Engineer: The target is the C-terminal domain of the bacterial replication initiator DnaA: MSIDQVLSAVSEHTGVSVDRIIGKRRDQATAEARRIAMYMLREDAHLTSTRVGQAIGGKDHSTVLYAQKRFEQLMEIDSSKRDHLAAIRNILTRSRRVPTQAH

The starting nanobody, numbered sequentially, is: DVQLVESGGGLVNPGGSLRLSCAASGRTFSIKASGWFRQAPGKEREFVVAIRRDGKTLDAVSLEGRFTISRDNAKNTVYLQINSLRPEDTAVYYCASSVFDIPFDDILADDMDYWGQGTLVTVSS

Here is the predicted structure of the unmutated complex.
């Protein structure tokens, strides 16, 4: 599972463009999408926190680790967080099954 | 275990200034960051400014530096100075605090552990 696949799936679900997810904007919608992306790059793509930080606008690895821990905590008390994650994972599963031009 | 009470909201003219206060009580030693959020009618609550225990601050870039946070540790109070008020600044302003060391990158409402009840700021049009 690639960085681009995860970012595209988060972008599709949230409506936040990939350029904004990896950019520097801090509005609520962009910051939330970015946090989901950091979590999934750690959990679903199995990237190191350093590599995730590089992919998401040059964030320090400690920012990535915090985002991962906080999202896990929030999922325990807020079902909407779990629902967002499940929906994005469904997009990834559908994207992997649909024939596309691979390189 | 922490209680936050905002004050200082009201009706102001465009171009004016306002200072909001947020008094903290209870287990205030656990607070590692304090900040202000706002919620305009029909919008999601959004980050305005924050201050860490070490005194470092972060503000929302879109607010163009018009919002300044300060702290009086002796009174367990943080202040929000709002300058050059515009009608789009009309919102309920919330004080919030966190017991976590939040990296000063993205700050979301989800990062905050305690909230005040809010104080209304109305900027006449």
């Amino acid at each position: 599972m690639s960085i681009d696949q995860v970012l595209s799936a988060v972008s599709e679900h949230t409506g936040v463009s990939v350029d904004r997810i990896i950019g520097k904007r801090r509005d609520q919608a962009t910051a939330e999408a970015r946090r989901i992306a950091m979590y999934m790059l750690r959990e679903d793509a199995h990237l190191t926190s350093t590599r995730v930080g590089q992919a998401i606008g040059g964030k320090d690895h400690s920012t990535v680790l915090y985002a991962q821990k906080r999202f896990e905590q929030l999922m325990e008390i807020d079902s909407s967080k779990r629902d967002h994650l499940a929906a994005i994972r469904n997009i990834l599963t559908r994207s992997r099954r649909v024939p596309t031009q691979a390189h | 275990d922490v209680q936050l009470v905002e004050s200082g909201g009201g009706l102001v003219n465009p171009g004016g200034s306002l200072r909001l206060s947020c008094a903290a009580s209870g287990r205030t030693f656990s607070i590692k960051a304090s900040g202000w959020f706002r919620q305009a009618p029909g919008k999601e609550r959004e980050f305005v400014v924050a201050i860490r225990r070490d005194g470092k601050t972060l503000d929302a870039v879109s607010l163009e530096g018009r919002f300044t946070i300060s702290r009086d540790n002796a009174k367990n109070t943080v202040y929000l100075q709002i300058n050059s008020l515009r009608p789009e600044d009309t919102a309920v302003y919330y004080c919030a605090s966190s017991v976590f060391d939040i990296p000063f990158d993205d700050i979301l409402a989800d990062d905050m552990d305690y909230w005040g009840q809010g104080t209304l700021v109305t900027v006449s049009s």

Where do they meet?

Analyst: The binder's CDR3 lies against target helices bearing Q28, A31, E32, R34, R35, T63, Y66, K69, R70, Q73, L74 and K81, and loops bearing R26 and K59. All structures and binding changes here are predictions, not measurements.

Engineer: Take D105→H. The binder's D105 forms a salt bridge with target K59 and hydrogen bonds to R26 and T63.

Analyst: Computed binding goes down. Histidine only grazes R26 and K59, probably because a mostly neutral ring cannot replace the charge pairing.

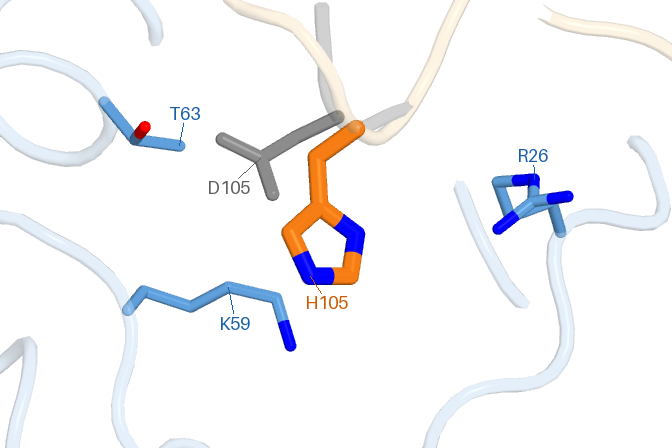
D105→H beside target R26, K59 and T63, with the old side chain gray, the new orange and target residues blue. Throughout, dashed lines are the polar contacts of just the one model drawn; some don't hold up in repeat predictions, and the text doesn't count them.

Engineer: What about I102→W/D111→K? I102 brushes target Y66, while D111 hydrogen bonds to it and pairs with R35.

Analyst: The mutant ranks far lower, with no reliable pose. Lysine facing R35 would turn attraction into repulsion, though tryptophan's bulk may also matter.

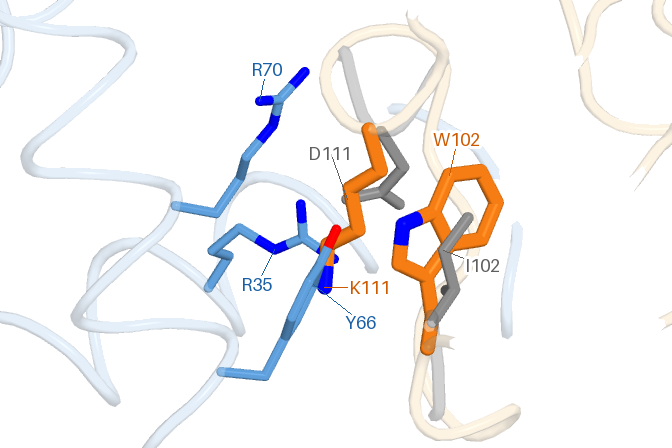
I102→W/D111→K laid onto the earlier design's pose, with target R35, Y66 and R70.

Engineer: And D101→F/L108→F? D101 hardly reaches Y66, and L108 nestles against target Q28, A31, E32 and R35.

Analyst: Computed binding drops sharply, and the placement is uncertain. A ring may crowd the space at 108, but the swaps cannot be separated.

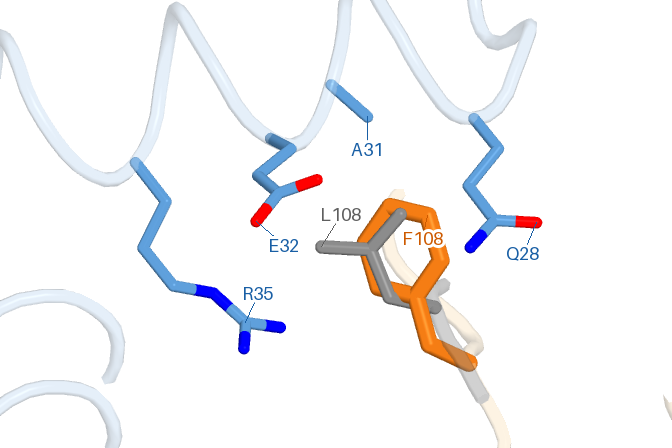
L108→F with target Q28, A31, E32 and R35.

Engineer: D59→E/D110→E lengthens two acids. Binder D59, in CDR2, skims R26. D110 pairs with target K81, touches L74, makes a backbone hydrogen bond with R70 and sits near E32.

Analyst: It ranks lower. E59 still skims R26, and E110 keeps the K81, L74 and R70 contacts while adding a salt bridge to R35, so the contacts don't explain the loss.

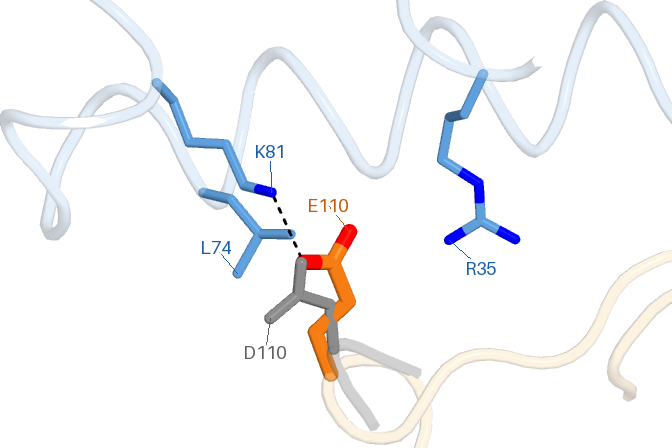
D110→E with target R35, L74 and K81.

Engineer: Suppose L108→E alone, replacing the leucine against A31 and E32.

Analyst: That is expected to be a much weaker binder, and no dependable pose emerges. Glutamate likely sacrifices hydrophobic packing and brings negative charge close to E32.

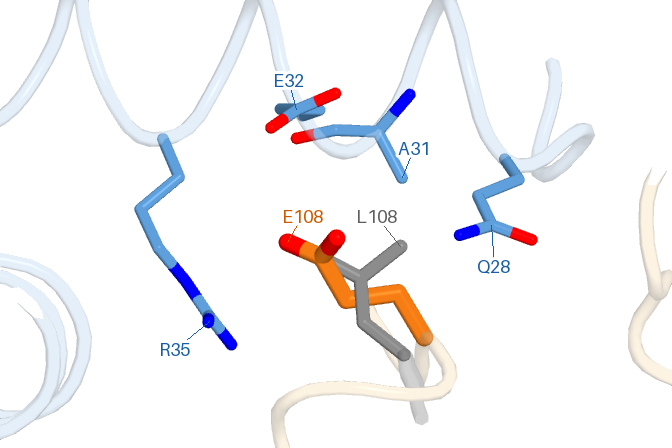
L108→E with target Q28, A31, E32 and R35.

Engineer: F104→E/L108→W changes that leucine along with a phenylalanine that scarcely meets R26.

Analyst: Computed binding goes far down, without a trustworthy pose. Tryptophan may be too large here, or F104 may help shape the loop.

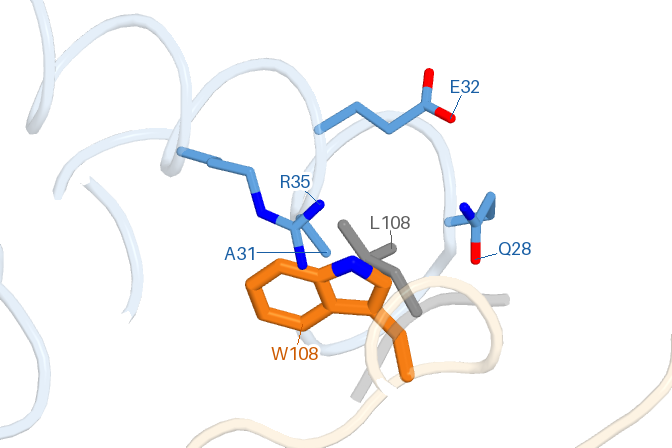
L108→W with target Q28, A31, E32 and R35.

Engineer: How does M112→F fare? The methionine makes only glancing contact with R70.

Analyst: It ranks higher and becomes the working design. F112 is just as peripheral, while binder D105 gains a salt bridge to R26 and loses its hydrogen bond to T63. The benefit may be indirect, through the loop's shape.

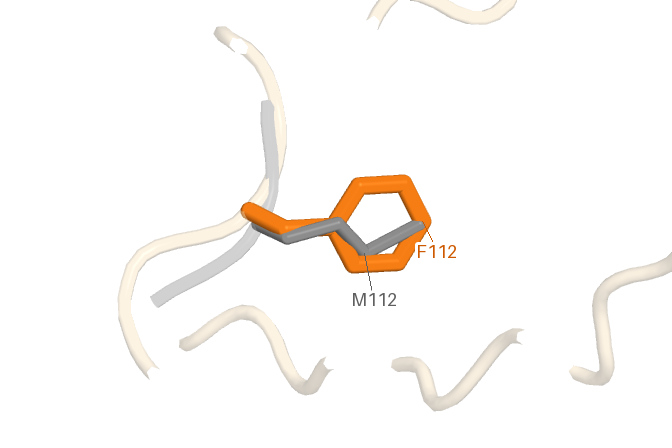
M112→F, with no target residue close enough to be drawn.

Engineer: Then D105→Q/L108→H? D105 now pairs with both R26 and K59, and L108 still rests against Q28, A31, E32 and R35.

Analyst: Computed binding falls steeply. Q105 hydrogen bonds to target K59, D60 and T63 but has no salt bridges, H108 touches only A31, and binder D106 loses its packing. Lost charge and poorer fit plausibly both contribute.

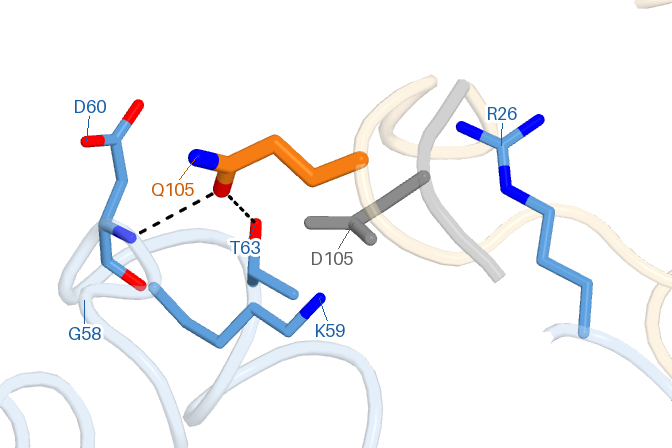
D105→Q with target R26, G58, K59, D60 and T63.

Engineer: Consider D106→E/L108→I. Alongside that same leucine, D106 lies against A31 and pairs with R34 and K59.

Analyst: This is expected to be a stronger binder, and both swaps join the working design. E106 pairs with R34 and R35 and adds a backbone hydrogen bond to R35. I108 contacts A31, E32 and R35. Binder F112 gains a backbone bond to R70, though D105 loses its R26 salt bridge. Longer reach at 106 may help, but neither swap is isolated.

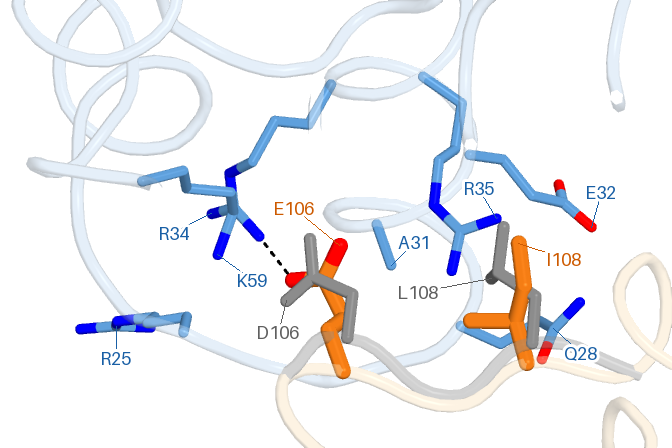
D106→E/L108→I with target R25, Q28, A31, E32, R34, R35 and K59.

Engineer: What of E106→D/D111→S? Both old residues pair with R35; E106 also holds R34, and D111 holds Y66.

Analyst: The mutant ranks much lower. D106 keeps R35 but loses R34, and S111 offers only a hydrogen bond to R35. The thinner charge network is a likely cause.

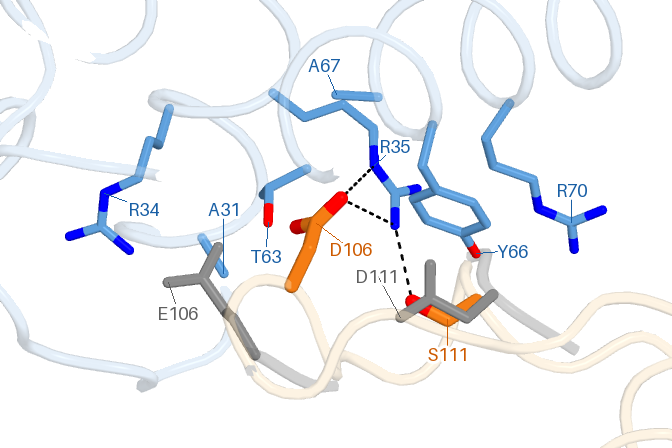
E106→D/D111→S with target A31, R34, R35, T63, Y66, A67 and R70.

Engineer: D113→Y replaces an acid paired with target R70.

Analyst: Computed binding goes down. Tyrosine finds no lasting contact, and F112 loses its backbone bond to R70. The salt bridge probably secures this end of the loop.

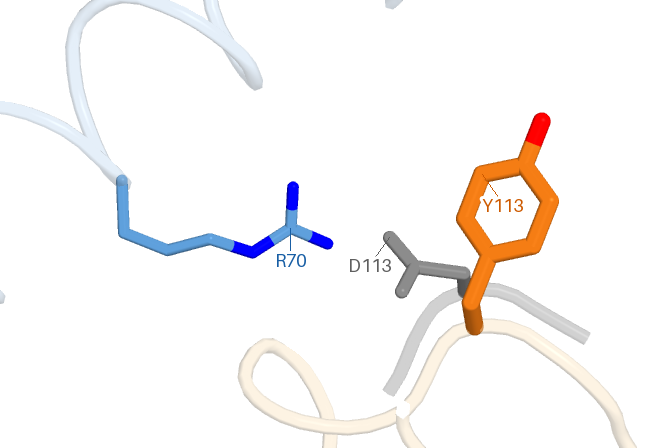
D113→Y with target R70.

Engineer: How about F100→Y/E106→D? F100 leans on target Q73, and E106 spans R34 and R35.

Analyst: It ranks about the same, so the working design stays. Y100 keeps Q73, and D106 pairs with R26, R34 and K59. Either acid seems workable at 106, which points to D111→S as the costlier swap in the earlier pair.

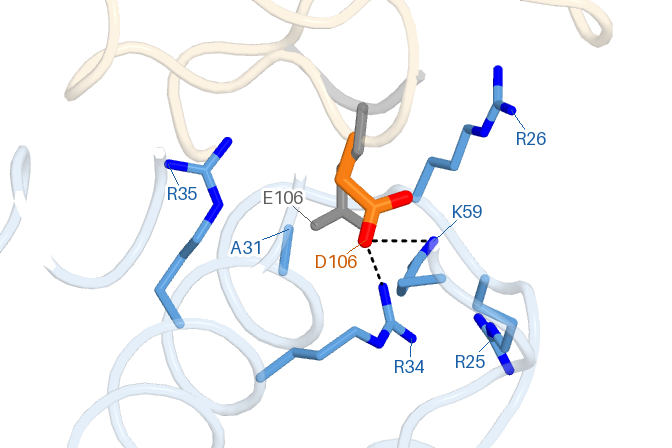
E106→D with target R25, R26, A31, R34, R35 and K59.

Engineer: And P103→V/D113→N? The proline sits against T63 and Y66, and D113 pairs with R70.

Analyst: A far weaker binder is expected. V103 retains only Y66, and N113 has no stable partner. Losing the salt bridge and proline's rigidity could both matter.

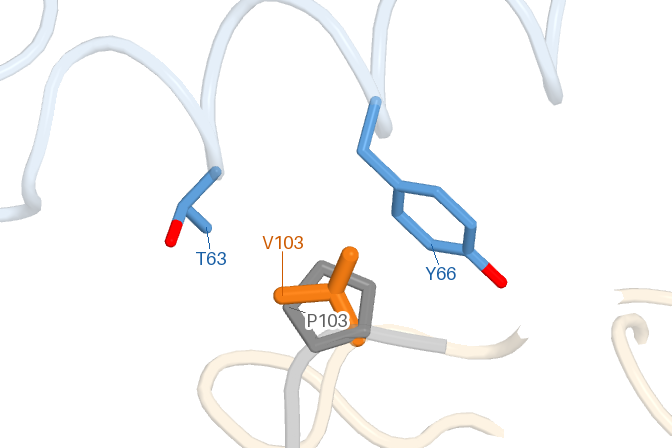
P103→V with target T63 and Y66.

Engineer: E106→W puts an aromatic ring where the acid meets R34 and R35.

Analyst: Computed binding goes down heavily. Tryptophan touches R26, A31, R34, M38 and T63, but the salt bridges vanish and binder I108 loses E32 and R35. Broader packing apparently cannot replace the charge.

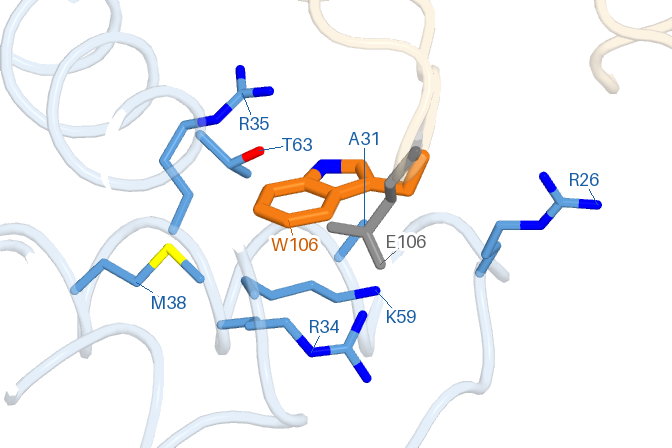
E106→W with target R26, A31, R34, R35, M38, K59 and T63.

Engineer: What happens with I102→Y/D110→T? I102 is at the fringe of Y66, and D110 contacts R70, L74 and K81.

Analyst: It ranks far lower. Y102 settles against Y66, and T110 keeps R70 and L74 but loses the K81 salt bridge. That loss may be responsible, though a ring at 102 could also disturb the loop.

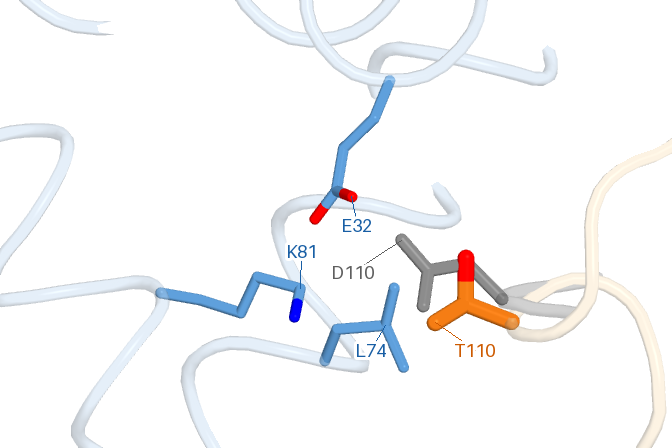
D110→T with target E32, L74 and K81.

Engineer: Take F100→E/D101→Y. F100 rests on Q73, and D101 only brushes Y66.

Analyst: Computed binding goes up, and the working design takes both swaps. E100 forms a salt bridge with target K69, while Y101 stays marginal. The new charge pair is a plausible reason, but it is not tested alone.

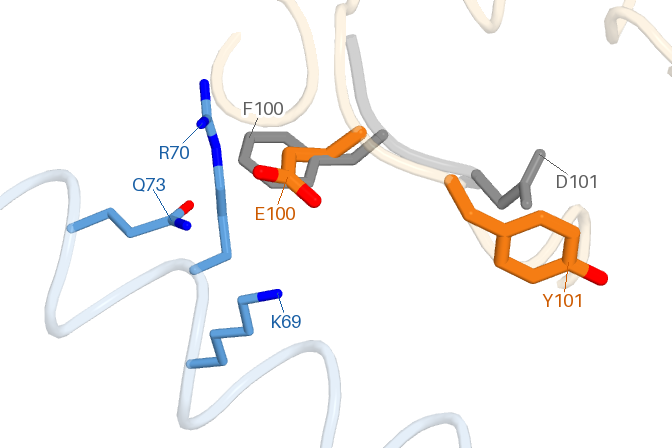
F100→E/D101→Y with target K69, R70 and Q73.

Engineer: And P103→A/I108→L? P103 lies on Y66, and I108 against Q28, E32 and R35.

Analyst: The mutant is expected to be a much weaker binder. A103 keeps Y66 and L108 adds A31, but binder E106 loses its bonds to R35. Since leucine served in earlier designs, a loop loosened without proline is a reasonable suspect, though unproven.

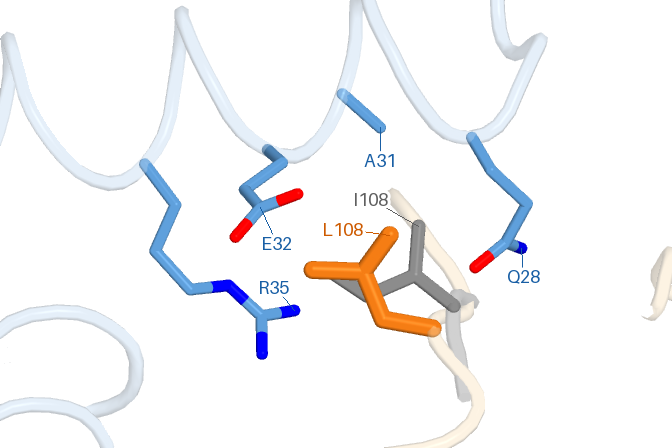
I108→L with target Q28, A31, E32 and R35.

Engineer: Which design comes out best overall?

Analyst: The one carrying F100→E/D101→Y/D106→E/L108→I/M112→F, which ranks far higher than the start and has a confidently predicted interface: DVQLVESGGGLVNPGGSLRLSCAASGRTFSIKASGWFRQAPGKEREFVVAIRRDGKTLDAVSLEGRFTISRDNAKNTVYLQINSLRPEDTAVYYCASSVEYIPFDEIIADDFDYWGQGTLVTVSS

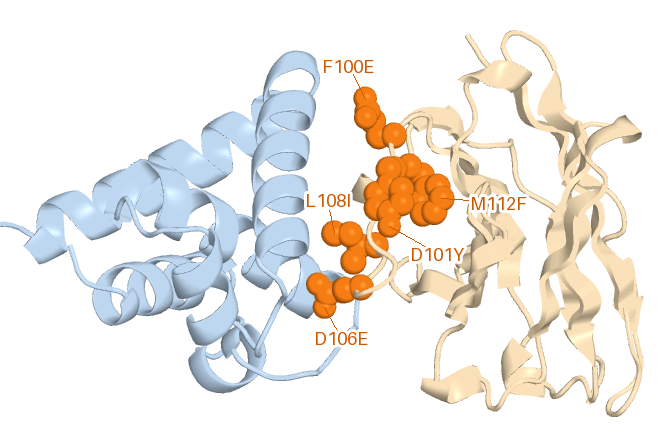
The final complex, target pale blue and binder pale orange, with side chains that differ from the start as orange spheres.

Engineer: So what does this target want from a binder?

Analyst: The predictions favor an acidic CDR3 matched to the target's basic residues: D105 for R26 and K59, an acid at 106 for R34 and R35, D110 for K81, D111 for R35 and Y66, D113 for R70, and probably E100 for K69. Between the charges, they favor proline at 103 against Y66 and isoleucine or leucine at 108 against Q28, E32 and R35. Phenylalanine at 112 helps, apparently indirectly.

They disfavor neutralizing the acids at 105, 106 and 113, or putting an acid at 108. With less certainty, because those swaps come in pairs, they also disfavor changing D110, D111 or P103, and placing rings at 102 or 108. Extra contacts alone do not ensure better computed binding.